Mutations in a minibinder against a Plasmodium RESA N-terminal domain-containing protein

The target was a RESA N-terminal domain-containing protein from Plasmodium, with the sequence: MHFRIKDVNRNSQKNYSSMTSEERLNLRKRIIQDALTFAYNISYSNFSNYQYFSPMYASSTEELKKLEILMKKIKLDNSKKEQMIKLARQNISPYYFPFSNMYSEGELKYFEKCIVPYVKAQEKVEQIHKDLFSAYQNYVIYNNIYELWTEELESLDKSILFDAYRNKVKVQK

The starting binder had 68 residues: MKERVKSELAEAFRRNIDSGSPREVFDAMMDILAEAYDELSPEDNPEVLQTIFRLVFALRKISSEREE

This is the structural model for those sequences.
Amino acid sequence: MHFRIKDVNRNSQKNYSSMTSEERLNLRKRIIQDALTFAYNISYSNFSNYQYFSPMYASSTEELKKLEILMKKIKLDNSKKEQMIKLARQNISPYYFPFSNMYSEGELKYFEKCIVPYVKAQEKVEQIHKDLFSAYQNYVIYNNIYELWTEELESLDKSILFDAYRNKVKVQK
Amino acid sequence: MKERVKSELAEAFRRNIDSGSPREVFDAMMDILAEAYDELSPEDNPEVLQTIFRLVFALRKISSEREE
């Protein structure tokens, strides 16, 4: 077998139109292999994100559960709870007029100590859930892309082998 | 260089999708990519590969809908 460095680096010296059928199939194989590497890296990155967010989701849901129990125990009627939750979601303080006239000092302390932490815990769980779900969806999508292009690579390899066999028979004749 | 290749891939898809088989559309796009692949920089390859992934995904969806 005759082997030279220039033979290894032929890609830089040929344009596509001058390539043989075998050279074009081998170039297509290289492109598909690069595409597989790219899809795998995206799939792996999203799987790593899924593993990162999964325990954070579990922890944040446990924190929210504790605050849900606390919210049931505070001495604040349900209409005031609902109003304070809306204020907290809008970043509106109940310490200023007109809301300051609607609550006692003790009720205003529930806003800081209970309502705001509860709303923040809800928002944290929601955001982590979105990130976890997005990572899972992208992992599945790019795994499916990887499988599709793996099938194309296998089909291409069969074509390369068939062409090599055909050329071998042709030369022997 | 990358923007020309992305535009050519999209044009090949548009030209062939209505009259060609899904395999013919795929082969046309792969020929465009193969002609330019060695001239693309390593920084440009991921963006071009993402473009062809999107077009192939769209092709598979269209192919599935036509068979139903």
């Amino acid at each position: 077998m005759h082997f030279r460095i220039k033979d290894v680096n032929r890609n830089s010296q040929k344009n596509y139109s001058s390539m043989t059928s075998e050279e074009r199939l081998n170039l297509r194989k290289r492109i598909i292999q690069d595409a597989l590497t790219f899809a795998y890296n995206i799939s792996y990155s999203n799987f790593s994100n899924y593993q990162y967010f999964s325990p954070m989701y579990a922890s944040s849901t446990e924190e929210l559960k504790k605050l849900e129990i606390l919210m049931k125990k505070i001495k604040l009627d349900n209409s005031k709870k609902e109003q304070m939750i809306k204020l907290a979601r809008q970043n509106i303080s109940p310490y200023y007029f007109p809301f300051s006239n609607m609550y006692s000092e003790g009720e205003l302390k529930y806003f800081e100590k209970c309502i705001v932490p509860y709303v923040k815990a809800q928002e944290k769980v929601e955001q982590i859930h979105k990130d976890l779900f997005s990572a899972y969806q992208n992992y599945v999508i790019y795994n499916n892309i990887y499988e599709l292009w793996t099938e194309e690579l296998e089909s291409l390899d069969k074509s390369i082998l068939f062409d090599a066999y055909r050329n071998k028979v042709k030369v022997q004749k | 260089m990358k923007e020309r290749v992305k535009s050519e891939l999209a044009e090949a898809f548009r030209r062939n999708i209505d009259s060609g088989s899904p395999r013919e559309v795929f082969d046309a796009m792969m020929d465009i990519l193969a002609e330019a692949y060695d001239e693309l920089s390593p920084e440009d390859n991921p963006e071009v590969l993402q473009t062809i992934f999107r077009l192939v995904f769209a092709l598979r969806k269209i192919s599935s809908e036509r068979e139903e």

All structures and binding outcomes described here were computed, and none was measured.

The first design carried L49→G, which was predicted to reduce binding relative to the starting binder, the initial baseline. In the binder's third helix, L49 had rested against the target's A35 and F38. The mutant could not be placed reliably on the target, probably because glycine removed a nonpolar contact and made the helix more flexible.

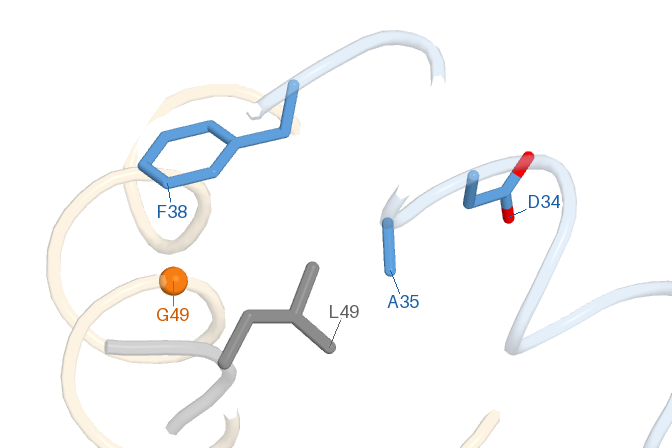
L49→G beside the target's D34, A35 and F38, with the old side chain gray, the new one orange and target residues blue. Throughout, dashed lines are the polar contacts of just the one model drawn; some don't hold up in repeat predictions, and the text doesn't count them.

F26→H, in the binder's second helix, presumably made it inferior to the baseline. F26 had lain against the target's W149 and E152, and the mutant's position was uncertain. Histidine keeps a flat ring but is smaller and more polar, which may have suited the tryptophan surface less well.

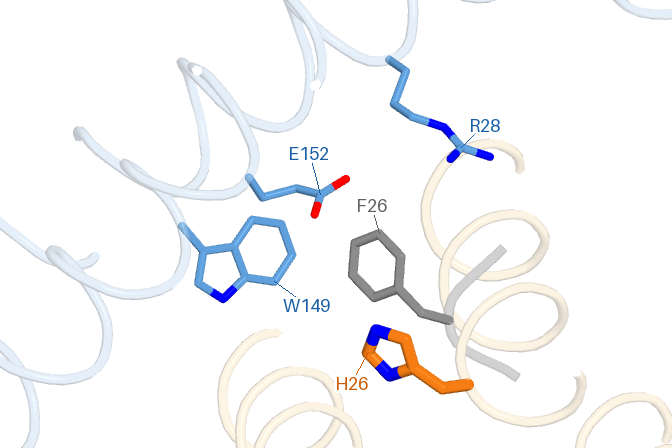
F26→H laid onto the earlier design's pose, near the target's R28, W149 and E152.

Applied to the baseline, R23→G disfavored binding in the model. R23, also in the second helix, had formed a salt bridge with the target's E152, though it lay near the like charge of the target's R28. No dependable arrangement emerged with glycine, suggesting that the arginine was worth more than any repulsion cost. The starting binder remained the baseline.

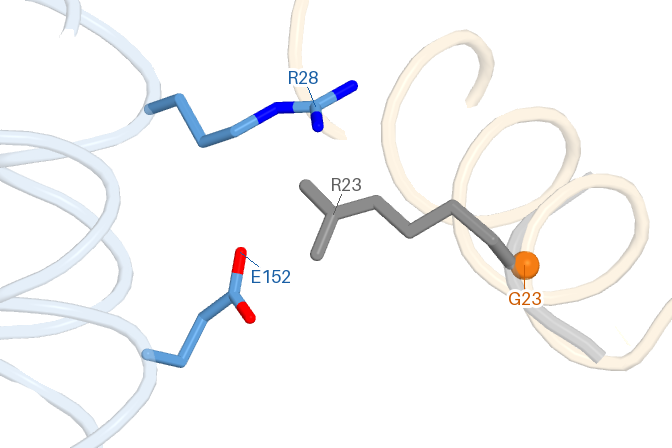
R23→G laid onto the earlier design's pose, with the target's R28 and E152.

With F57→L, the predicted interaction was reinforced. The phenylalanine, in the third helix, had made no lasting contact with the target, whereas leucine settled against the target's I145. A smaller, branched side chain apparently fitted this aliphatic surface better than a rigid ring. The design became the baseline.

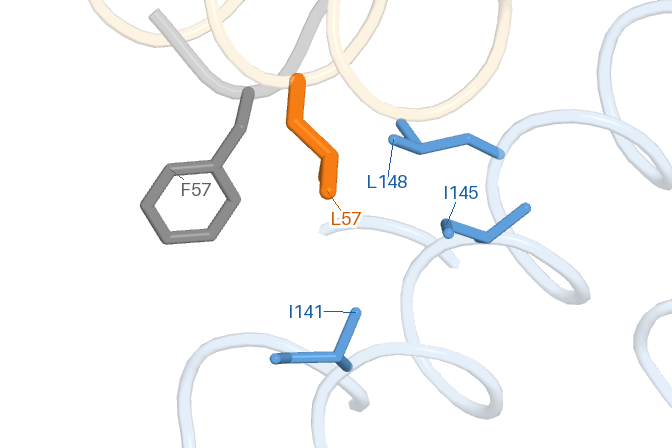
F57→L next to the target's I141, I145 and L148.

R23→M/E35→Q was likely detrimental to binding and was not kept. Both mutations removed a charge from the second helix: methionine could not replace the salt bridge to the target's E152, and glutamine altered a residue that had leaned on the target's Y16. The modelled complex was too uncertain to show new contacts, and the loss could not be assigned to either mutation.

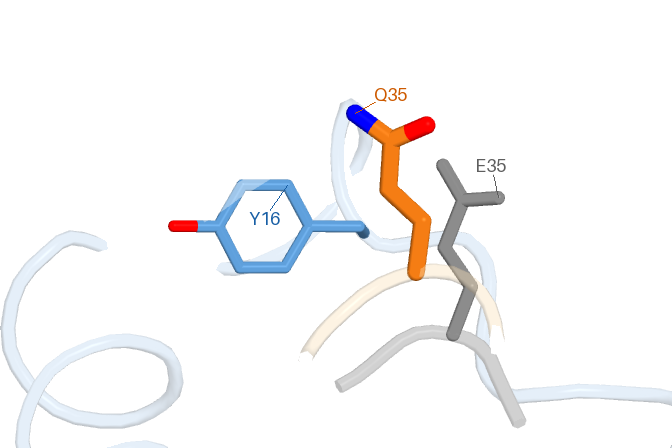
E35→Q beside the target's Y16.

For S41→E/Q50→D, predicted affinity was improved. Binder position 41, in a loop, had no persistent target contact before or after. In the third helix, Q50 had touched the target's F38; aspartate kept that contact, reached the target's Y142 and formed a hydrogen bond with it. A carboxylate is a good acceptor for a tyrosine hydroxyl, making this the more plausible source of the gain, although the mutations were not tested separately. Both entered the baseline.

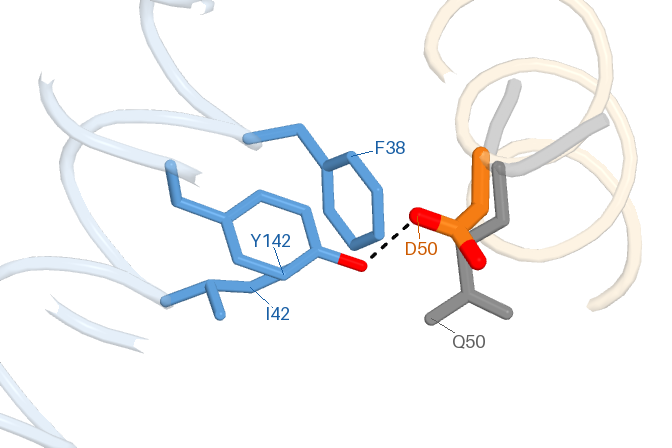
Q50→D among the target's F38, I42 and Y142.

A34→G/E39→D did essentially nothing to computed binding. The binder's A34, in the second helix, had nestled against the target's Y16 and L27, while glycine only grazed these and I31. Shortening the binder's E39 removed a faint contact with the target's Q13. Meanwhile the binder's M30 gained contact with the target's I32, perhaps offsetting these small losses. The baseline was unchanged.

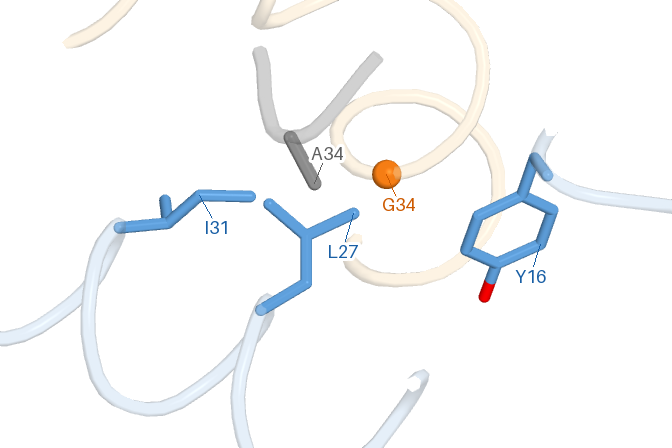
A34→G facing the target's Y16, L27 and I31.

R54→H was predicted to make the binder superior to the baseline, and it was carried forward. At this third-helix position, arginine and histidine alike only brushed the target's Y142. A compact ring might sit more easily beside tyrosine than a long, charged chain, but the contacts did not explain the gain.

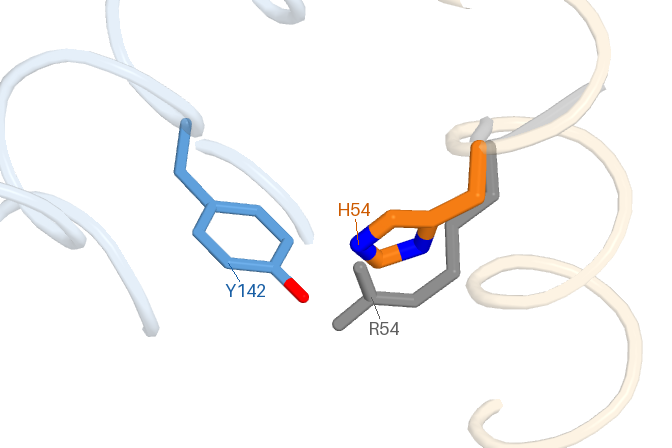
R54→H near the target's Y142.

R23→K/F26→L disfavored binding in the model and was set aside. Lysine preserved the salt bridge to the target's E152 and no longer lay close to its R28, with which the binder's D27 gained a backbone hydrogen bond. Leucine, however, touched only E152, losing the contact that F26 had made with the target's W149. That loss was the likelier cause, consistent with the result for histidine, though the lysine could not be excluded.

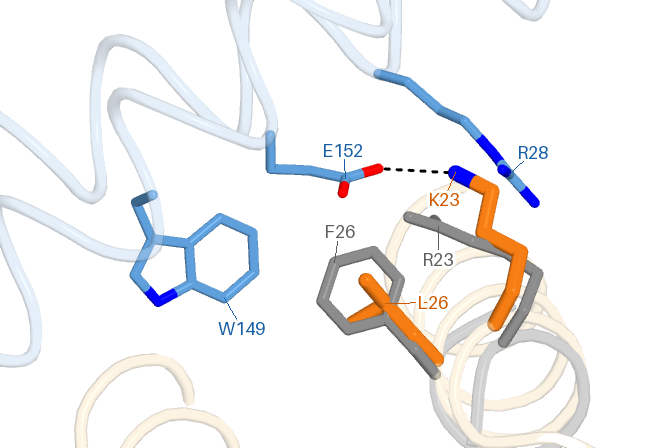
R23→K/F26→L with the target's R28, W149 and E152.

With A34→K/E35→T, the predicted interaction was severely undermined. The binder's A34 and E35 had both lain against the target's Y16, with A34 also meeting L27, and no convincing complex was obtained after the change. A long, charged lysine may not have fitted where alanine did and glycine had been tolerated. Threonine, which is less favorable in helices, could also have contributed. Neither mutation was retained.

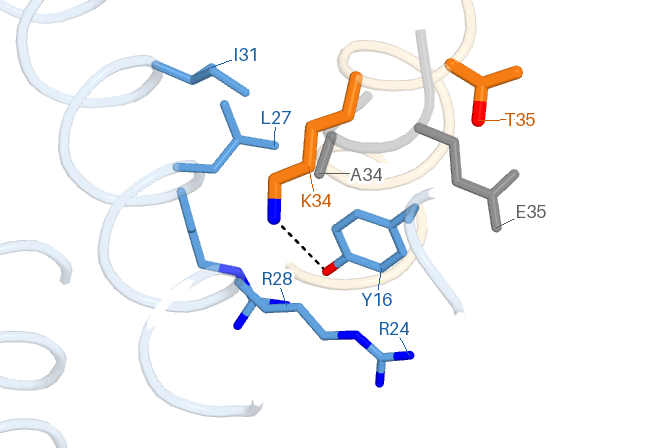
A34→K/E35→T with the target's Y16, R24, L27, R28 and I31.

F53→G was likely beneficial for binding. From the third helix, F53 had spread across the target's A35, F38, A39, Y142, I145 and W149, whereas glycine only skimmed I145 and W149. Other binder residues adjusted: H54 came to rest on the target's Y142, M30 reached its I32, and L49 exchanged its F38 for its D34. The bulky ring may have kept neighboring residues from seating well, so its extensive contacts were a poor guide to its value. This design became the baseline.

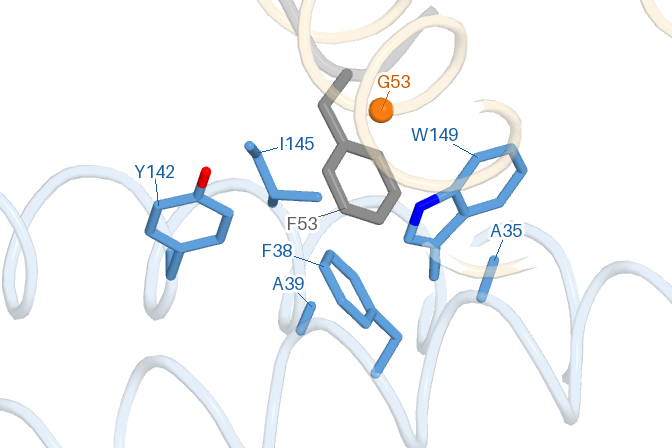
F53→G opposite the target's A35, F38, A39, Y142, I145 and W149.

For E41→D, predicted affinity was unaltered. In the baseline, this loop glutamate made a glancing contact with the target's R4, which the shorter aspartate did not maintain. The contact therefore seemed to contribute little, and E41 stayed.

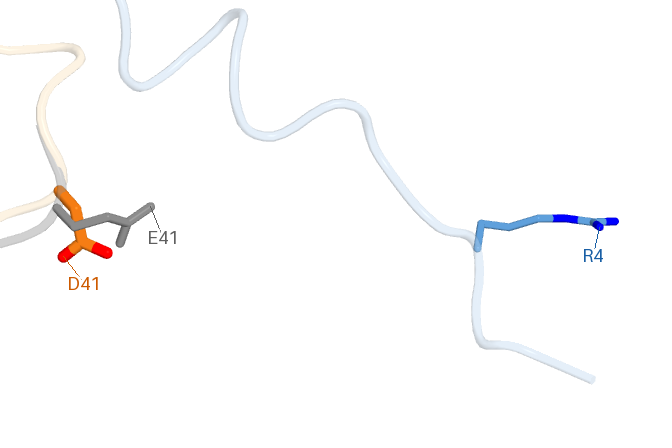
E41→D near the target's R4.

P46→N/V56→A, both in the third helix, left computed binding about the same. Asparagine met the target's F38 as proline had. V56 had covered the target's L148 and W149, but alanine reached only L148. The binder's L57 lost the target's L148 and gained N144, while the binder's M30 lost the target's I31. The interface appeared to absorb this rearrangement without benefit, and the baseline stood.

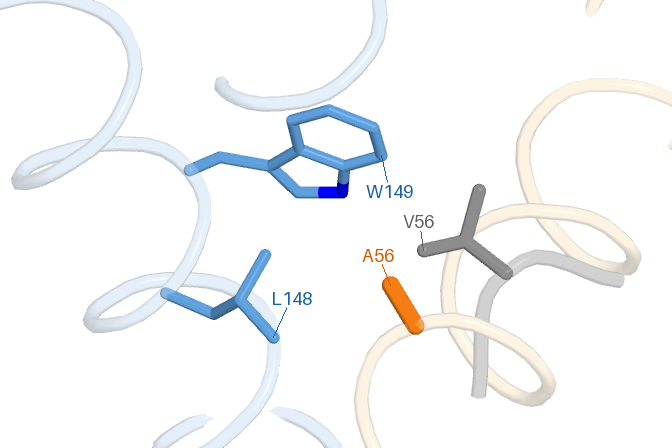
V56→A beside the target's L148 and W149.

D50→L was predicted to make the binder far inferior to the baseline. Leucine still lay against the target's F38 and Y142 but could not form the hydrogen bond to Y142. Contacts also disappeared between the binder's M30, H54 and V56 and the target's I32, Y142 and W149, respectively. This single mutation suggested that aspartate helped position the wider interface, a role that nonpolar contact could not fill. D50 was kept.

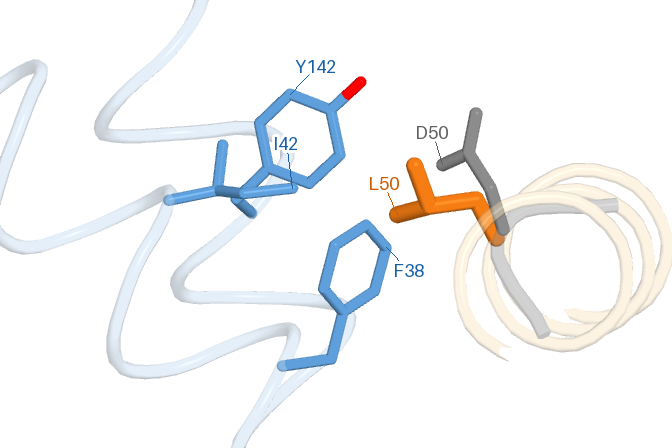
D50→L among the target's F38, I42 and Y142.

Applied to the baseline, R23→S/I52→K strongly disfavored binding in the model. Serine lacked the charge and reach for the salt bridge to the target's E152, and lysine put a charge where I52, in the third helix, had lain against the target's W149. Either could have been damaging, and the mutant had no well-defined placement to distinguish them. It was not adopted.

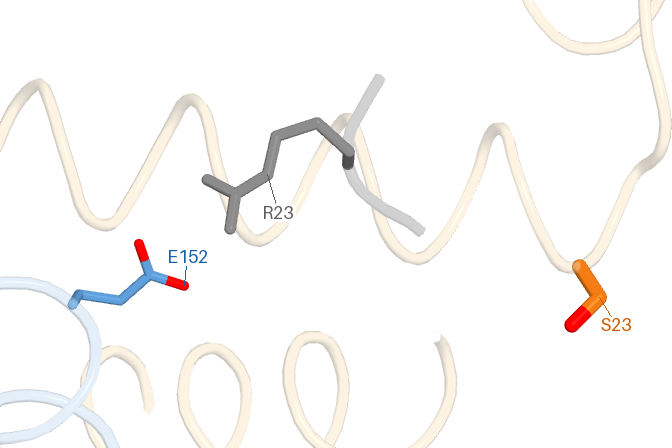
R23→S laid onto the earlier design's pose, with the target's E152.

The best design overall carried S41→E/Q50→D/F53→G/R54→H/F57→L. It was predicted to bind far better than the starting binder, through a confidently modelled interface, and had the sequence: MKERVKSELAEAFRRNIDSGSPREVFDAMMDILAEAYDELEPEDNPEVLDTIGHLVLALRKISSEREE

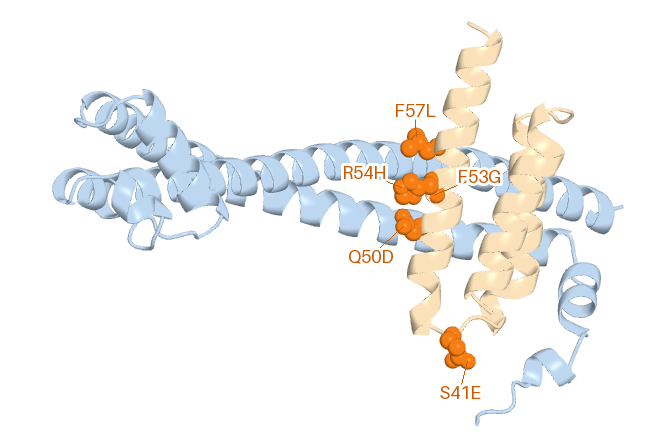
The final complex, with the target pale blue, the binder pale orange and the side chains that differ from the start shown as orange spheres.

The predictions favored a binder whose second and third helices covered the target's nonpolar surface with well-fitted side chains. The target's W149 was met by an aromatic residue at binder position 26 and by nonpolar M30, I52 and V56, although position 56 tolerated alanine in a double mutant. Leucine was preferred to phenylalanine at 57, against the target's I145 and L148, and to glycine at 49, against its A35. Glycine outperformed phenylalanine at 53, and a small residue seemed to suit 34, beside the target's Y16 and L27.

Among polar contacts, the predictions favored aspartate at 50, hydrogen-bonded to the target's Y142, with histidine at 54 alongside. They also favored keeping arginine at 23, paired with the target's E152, though only its replacement by glycine was tested alone. Further modelled contacts were never probed by mutation: the binder's D27 and D31 paired with the target's R28, D38 with its R30 and R60 with its E151, while the binder's D31 and Y37 formed hydrogen bonds to the target's Y16 and D34, respectively.

The predictions argued against a nonpolar replacement at 50, loss of the phenyl ring at 26, removal of the side chain at 23 or 49, and a bulky ring at 53. Less certainly, since each came with another mutation, they also argued against lysine at 34 or 52.